Researcher: The target is an RES domain-containing protein from Pleionea mediterranea, or possibly one domain of it: MQPVGRKKPDWQHFRIIHSKYPPVNIYQDNDEENFLLGELESQTSGRVINWEPFIDEEDMRTGYGWGAVIASFCYTNYGRFSTPELGCYYCASCPKTAIKEWSHHTAKTWRDDFGFTDDASAVVRCYVGEFTEELIDVREDDTLHDPADYSKTQSYAIQLRKENEYGILYKSVRNPGKECAALLRPVATTQVTQSTHYVLKFDGTEFINFASVSEFESLN

The starting design is an 88-residue minibinder: MKKKTYIFDEEEYQILEKLLPMLSQGISLTDIVRAGKKKPKNSPLYKVTRFLEKYLGMSDDEILKLAEENEDKIVERLFYIKKNAKIR

Here is the predicted structure of the unmutated complex.
Amino acid sequence: MQPVGRKKPDWQHFRIIHSKYPPVNIYQDNDEENFLLGELESQTSGRVINWEPFIDEEDMRTGYGWGAVIASFCYTNYGRFSTPELGCYYCASCPKTAIKEWSHHTAKTWRDDFGFTDDASAVVRCYVGEFTEELIDVREDDTLHDPADYSKTQSYAIQLRKENEYGILYKSVRNPGKECAALLRPVATTQVTQSTHYVLKFDGTEFINFASVSEFESLN
Amino acid sequence: MKKKTYIFDEEEYQILEKLLPMLSQGISLTDIVRAGKKKPKNSPLYKVTRFLEKYLGMSDDEILKLAEENEDKIVERLFYIKKNAKIR
Repeated sequence: MQPVGRKKPDWQHFRIIHSKYPPVNIYQDNDEENFLLGELESQTSGRVINWEPFIDEEDMRTGYGWGAVIASFCYTNYGRFSTPELGCYYCASCPKTAIKEWSHHTAKTWRDDFGFTDDASAVVRCYVGEFTEELIDVREDDTLHDPADYSKTQSYAIQLRKENEYGILYKSVRNPGKECAALLRPVATTQVTQSTHYVLKFDGTEFINFASVSEFESLN
Repeated sequence: MKKKTYIFDEEEYQILEKLLPMLSQGISLTDIVRAGKKKPKNSPLYKVTRFLEKYLGMSDDEILKLAEENEDKIVERLFYIKKNAKIR
């Protein structure tokens, strides 16, 4: 067995989540309304979930910039390094990589799980943060980068979490040449901040285009 | 506001359990209704539109019209229904 390498990535991390609201309305100076709408989404995804099965008490965080991080550990599903019993915070080395990763999994979910095969748009938010801890570096382990079979990576993530490791640094399968991380503990990142919104177009099979959303304000 | 409990049979509860993840995964209510109204009556997405009509009291066309300005409020009602749902 090769020695386990560790590295603290030197890049900011980017994570895409969906948004149901037009980006202009979200970024206007109406913070209480935007806060209430954000709490509704957090309430439905985060407040139903008892965090204690997923997050050690010492790792639990509250306050500005933690809601999206905590929700990702509690709102679980099958992923490369996650199961319904083990959540993680997936992120990427740049926004486009995060978009490609999100788009791949979301298109499969819409098409295969929901049977949704019609034209649609998605508005998504991008969260930005920084790493605070070293991650287990698996970038050179091809066996952990299978494009479809996640059973080995899921088992590996479970083992690493039992060992209290902070996360996993790997190559982006969906955007070759770029990097991804899967954080196993909330304390492996700083608080996150919202950045750019993106509009993605779904053609019934896959997401085919994206555009960043510019904000315009009338001074008159 | 007076609390209301919703009692569903198994099929209705399963529809609700599929609908809310669709919304949470970014499929708009408008897109769900547009797609679902075109599907065969036995399709899961068509059944979602019938569920919406029953529990929101709104036809497909009414949902599409009101969602232009009020989708967030309509969706909020759906999450409230789920929070107060019981099987049977």

What is the site like?

Modeller: It combines the target's helical W110 and F114, a loop carrying F116 and D118, a strand around A120, and another loop with H18 and Y21. All structures and outcomes here are computed, with no binding measurements behind them.

Researcher: Which direction does binding move with D31Q in the binder?

Modeller: Downward, by prediction. D31, in helix 2, rests against target A120. Glutamine is longer and uncharged, but the mutant has no reliable docked arrangement to show which difference matters. The starting design remains our baseline, the best design so far.

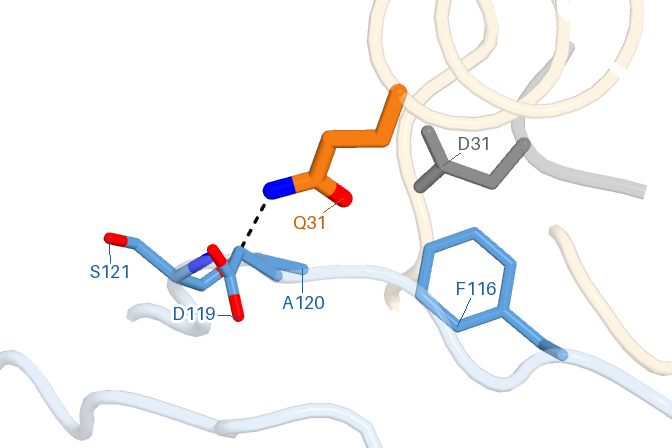
D31Q near target F116, D119, A120 and S121, with the old side chain gray, the new one orange and target residues blue. The close-ups each come from a single predicted structure, whose polar contacts are dashed; the description keeps to bonds found in a majority of the models.

Researcher: Give me a call on G26M: keep, cut, or indifferent?

Modeller: Cut; predicted binding worsens. This loop glycine grazes target H18, W110, S121 and A122. Methionine makes a backbone hydrogen bond to H18, but the binder shifts, perhaps because there is little room for a side chain.

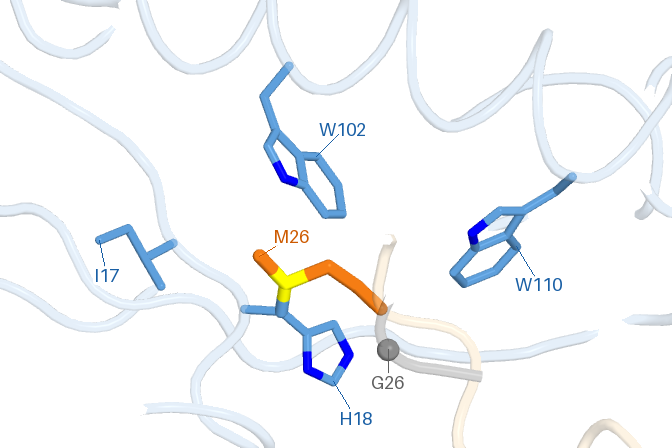
G26M beside target I17, H18, W102 and W110.

Researcher: Tell me whether M22F/E76N binds better or worse than the baseline.

Modeller: Worse, as modelled. M22 in helix 1 lies against target F114, while E76 in helix 5 has no stable contact. The mutant cannot be placed with confidence. A rigid ring may fit less well than flexible methionine, but either substitution could be responsible.

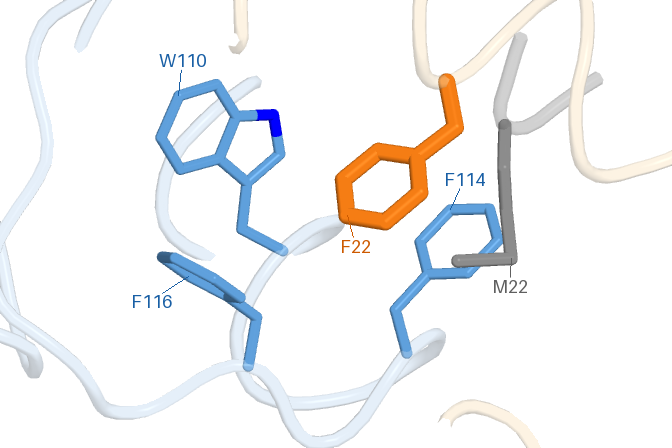
M22F with target W110, F114 and F116.

Researcher: Would you expect L45I to destabilise the complex?

Modeller: Yes, it is likely destabilised. L45 in helix 3 packs against target F116, whereas isoleucine only brushes G115 and F116, suggesting that branching nearer the backbone spoils the fit. The binder moves, and its K39 trades a salt bridge with target D118 for a hydrogen bond to T117. New contacts from helix 5 to target P22 and E32 apparently fail to compensate.

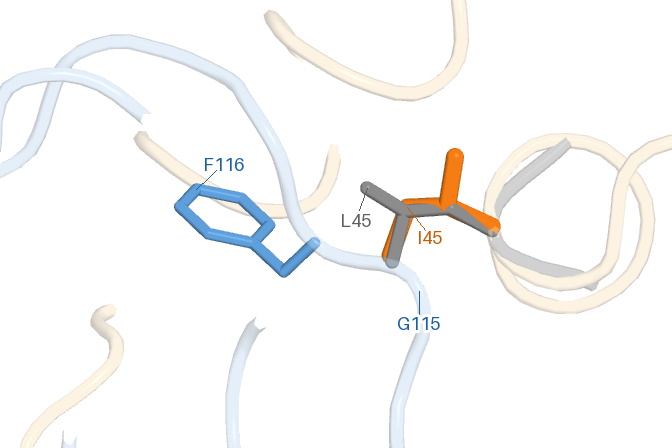
L45I near target G115 and F116, with the old binder laid onto the new pose.

Researcher: Which way does binding move with Q25L/V75L?

Modeller: Downward, in the prediction. Q25 in helix 1 makes a backbone hydrogen bond to target W110 and leans on F114; V75 in helix 5 has no regular partner. No dependable pose emerges for the mutant, so the cause stays unresolved.

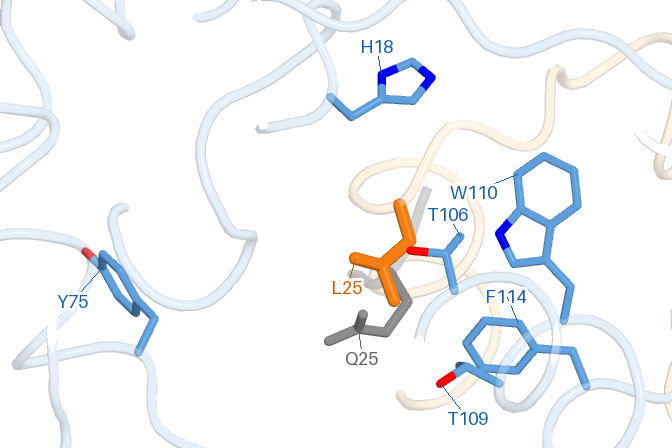
Q25L among target H18, T109, W110 and F114.

Researcher: Your call on E17L/I87V: keep, cut, or indifferent?

Modeller: Keep; predicted binding improves. Neither position 17 in helix 1 nor 87 in strand 2 steadily touches the target, before or after. The pose changes, but the contacts don't explain the gain. Both substitutions enter the baseline.

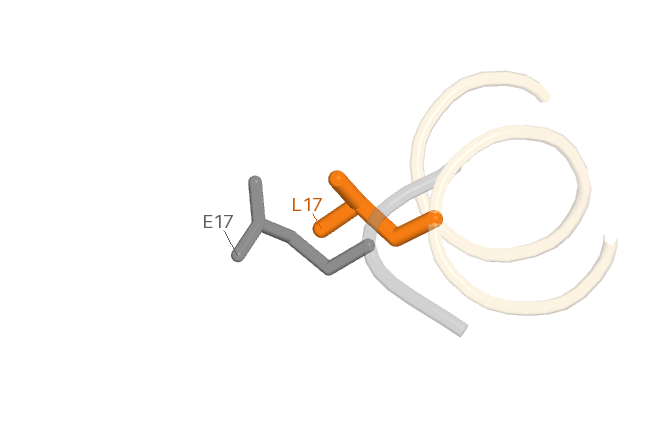
E17L, with no target residue near enough to draw.

Researcher: Does S24G/K83E leave binding better or worse than that baseline?

Modeller: Far worse, by prediction. S24 in helix 1 loses its backbone hydrogen bond to target H18, with glycine merely skimming H18 and Y21. Position 83 in helix 5 gains only a faint touch on target R47. As the binder shifts, its D31 meets target F116, but its K39 loses the D118 salt bridge. Glycine may loosen the helix, though its effect isn't isolated.

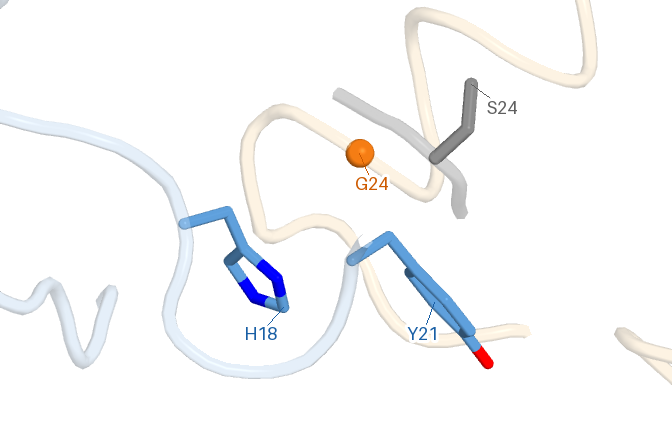
S24G beside target H18 and Y21.

Researcher: Would you expect D31Q to destabilise the complex on the current baseline?

Modeller: Yes, that is likely here too. Glutamine lies against target F116 instead of A120, and the pose moves. Binder Q25 rearranges on target W110 and leaves F114, while binder K39 swaps its D118 salt bridge for a hydrogen bond to T117. Aspartate may support a better overall seating.

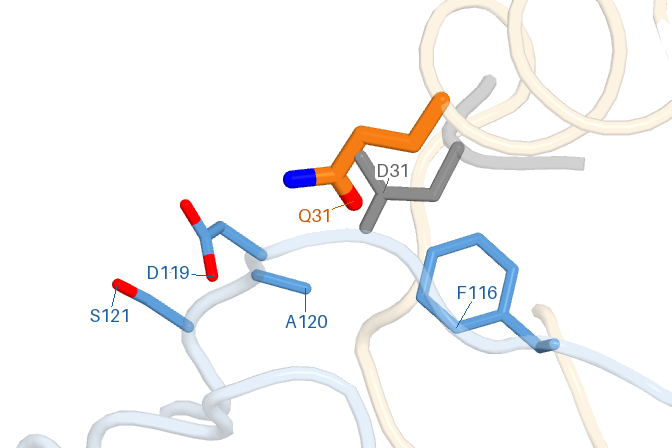
D31Q with target F116, D119, A120 and S121.

Researcher: Which direction does binding move with Q25N?

Modeller: Upward, as computed, so it joins the baseline. Asparagine keeps both the backbone hydrogen bond to target W110 and the packing against F114. An amide one carbon shorter may make the same contacts with less flexibility to lose, although the contacts alone don't establish why it helps.

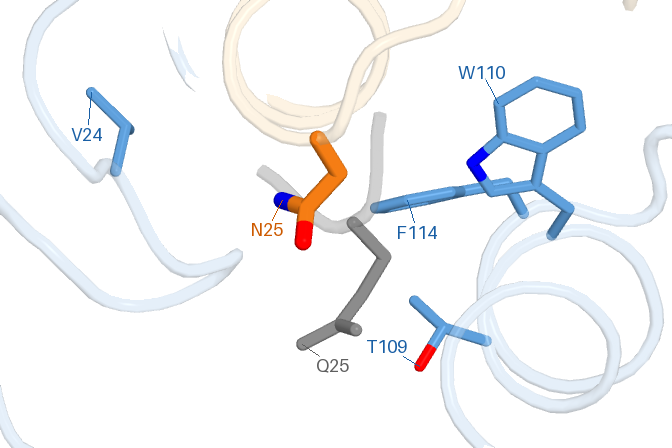
Q25N near target V24, T109, W110 and F114.

Researcher: Give me a call on F79I: keep, cut, or indifferent?

Modeller: Indifferent; predicted binding is flat, and the baseline stands. F79 in helix 5 now rests on target P22. Isoleucine meets target E33 and L36 instead, in a shifted pose where binder K82 pairs with E33 and binder I27 reaches target F114. The gains and the loss seem to cancel.

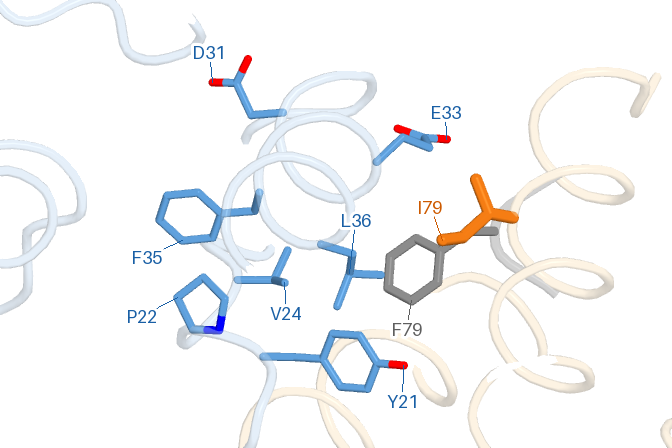
F79I among target Y21, P22, E33 and L36.

Researcher: Tell me whether P21I/D31N binds better or worse than the baseline.

Modeller: Worse, in the model. In helix 1, isoleucine keeps proline's contacts with target V24 and F114 and adds I26. Asparagine at 31 keeps target A120 and adds F116, but loses the hydrogen bond that aspartate now makes to the S121 backbone. Binder I27 also gains target F114, and binder K38 a salt bridge with D118. Losing aspartate may outweigh all these additions, though P21I could contribute.

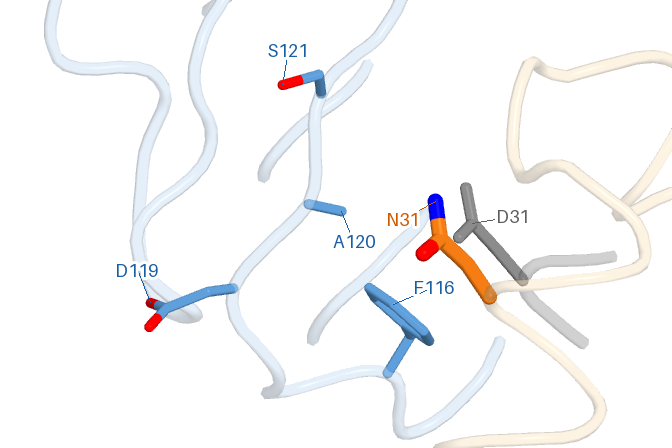
D31N beside target F116, D119, A120 and S121.

Researcher: Would you expect I27M to destabilise the complex?

Modeller: No, stability likely stays the same, so the baseline keeps isoleucine. This loop residue sits against target W110 and F116, and methionine adds F114 as the pose adjusts. Ordering its more flexible chain may cost what the extra contact provides.

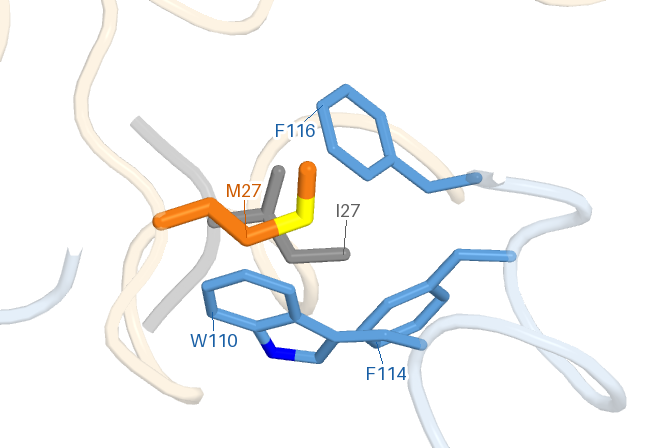
I27M with target W110, F114 and F116.

Researcher: Where does binding go with S24F/A35Y?

Modeller: Steeply downward, by prediction. In the baseline, S24 hydrogen-bonds with target S19 and the P22 backbone and touches P23, while A35 in helix 2 nestles against target F116 and D118. The mutant has no trustworthy pose. Large rings may overcrowd these close approaches, but I can't apportion the blame.

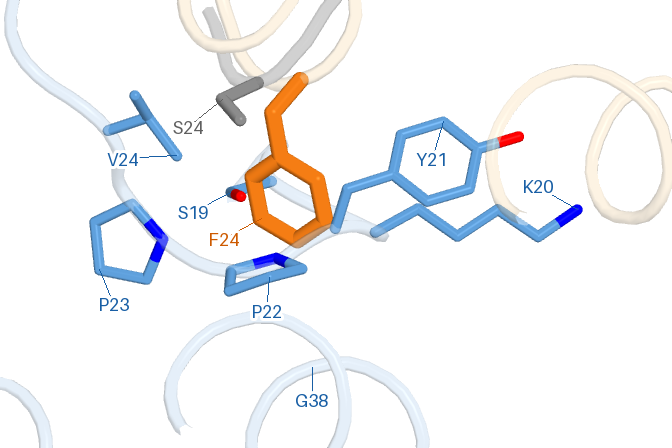
S24F laid onto the earlier design's pose, near target S19, Y21, P22 and P23.

Researcher: Keep, cut, or indifferent on P21K?

Modeller: Keep; computed binding improves, giving a new baseline. Lysine touches the same target residues as proline, V24 and F114, in a shifted pose. Since the partners are unchanged, the benefit may come from helix 1 itself, where lysine supplies the backbone NH that proline lacks.

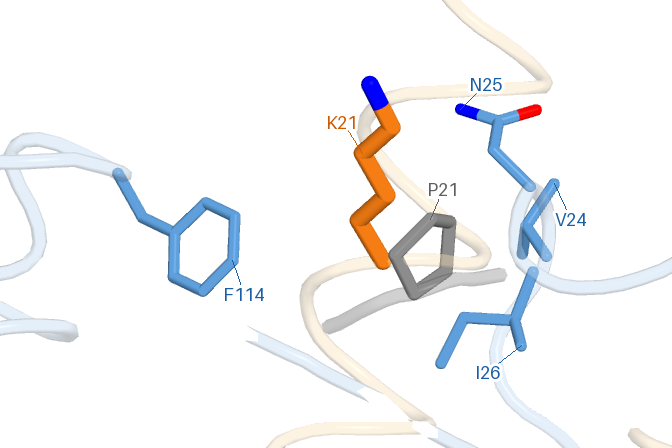
P21K near target V24, N25, I26 and F114.

Researcher: Does K82N leave binding better or worse than the baseline?

Modeller: Neither; predicted binding looks about equal, and lysine stays. Either side chain at this helix 5 position only grazes target V24, so there seems little to gain or lose.

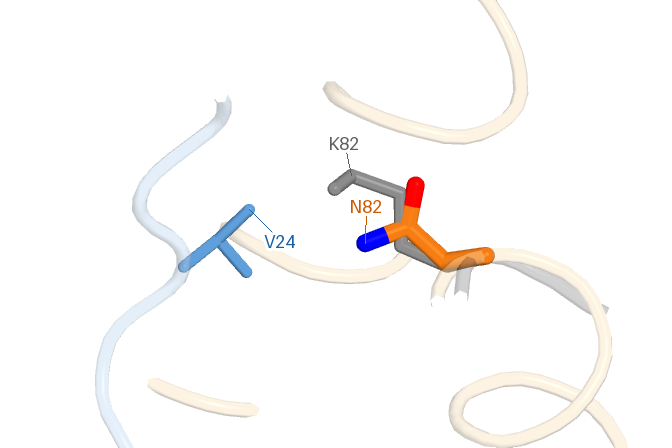
K82N beside target V24.

Researcher: Would you expect I27L/F79L to destabilise the complex?

Modeller: No, it is likely stabilised, and both substitutions are carried forward. Leucine at 27 retains target W110 and F116 and adds F114, while leucine at 79 gives up phenylalanine's contacts with target Y21 and P22. The binder resettles: its K18 and K21 form salt bridges with target D113, its D31 moves from target A120 and S121 to F116, and its S24 loses the bond to target P22. Better aromatic packing and charge pairing plausibly outweigh the losses, but neither substitution can take sole credit.

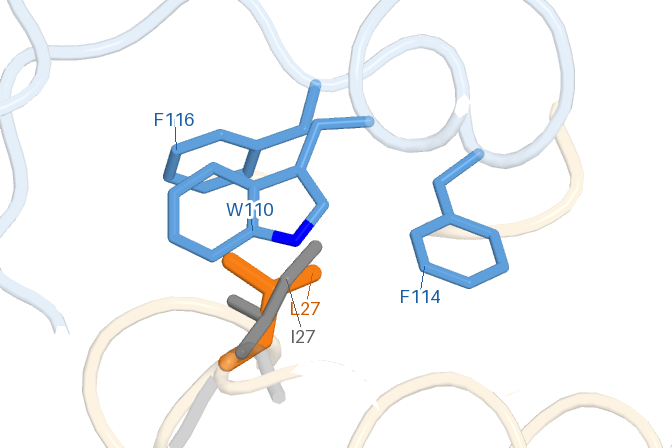
I27L with target W110, F114 and F116.

Researcher: Which direction does binding move with D31E/E71R?

Modeller: Downward, as modelled, so the baseline holds. Glutamate at 31 keeps the charge and the contact with target F116, and adds A120. E71 in helix 5 packs against and hydrogen-bonds to target Y21, and arginine does neither. That loss is a plausible cause, though the longer acid at 31 may also hurt.

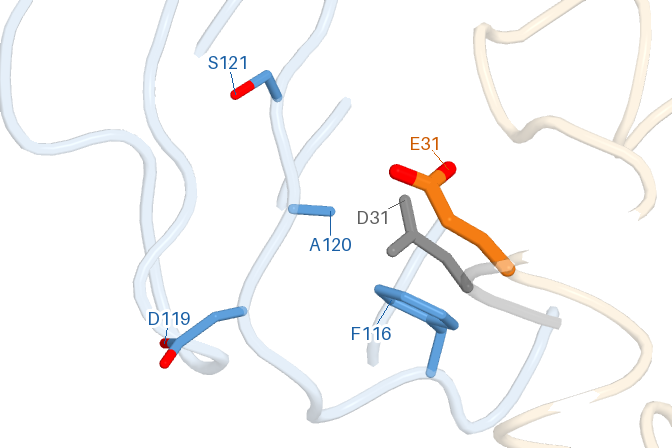
D31E near target F116, D119, A120 and S121.

Researcher: Which design is best overall?

Modeller: The one carrying E17L/P21K/Q25N/I27L/F79L/I87V, predicted to bind far better than the start, with a confidently modelled interface: MKKKTYIFDEEEYQILLKLLKMLSNGLSLTDIVRAGKKKPKNSPLYKVTRFLEKYLGMSDDEILKLAEENEDKIVERLLYIKKNAKVR

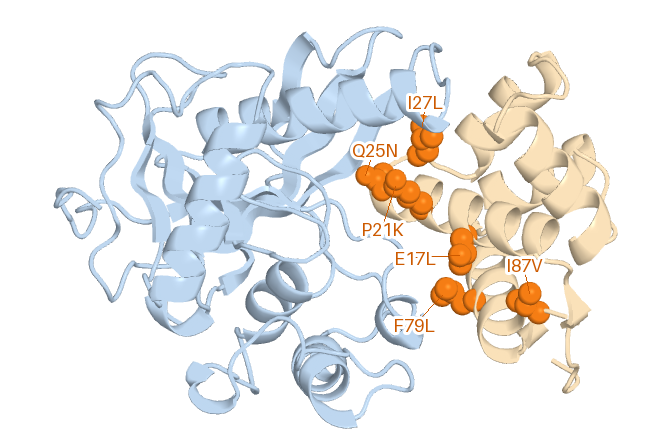
The whole final complex, with the target pale blue, the binder pale orange and side chains that differ from the start as orange spheres.

Researcher: What does this target want from a binder?

Modeller: The predictions favor closely fitted, mostly aliphatic packing around target W110, F114 and F116. Binder L27 touches all three, M22 and P44 cover F114, and A35 and L45 cover F116. Shape appears to matter as well as chemistry: leucine beats isoleucine at 45, and asparagine beats glutamine at 25, where a backbone hydrogen bond reaches W110.

Around that core, they favor complementary polar groups. Binder K18 and K21 pair with target D113, binder K38 pairs with D118, and binder K39 hydrogen-bonds to T117 and the G115 backbone. Target Y21 offers a second patch, held by binder L23, V75 and a hydrogen-bonding E71.

In the binder, the predictions favor keeping glycine at 26 and aspartate at 31, and choosing lysine over proline at 21. More tentatively, because the evidence comes from paired substitutions, they argue against aromatic rings at 22, 24 and 35, glycine at 24, leucine at 25 and arginine at 71.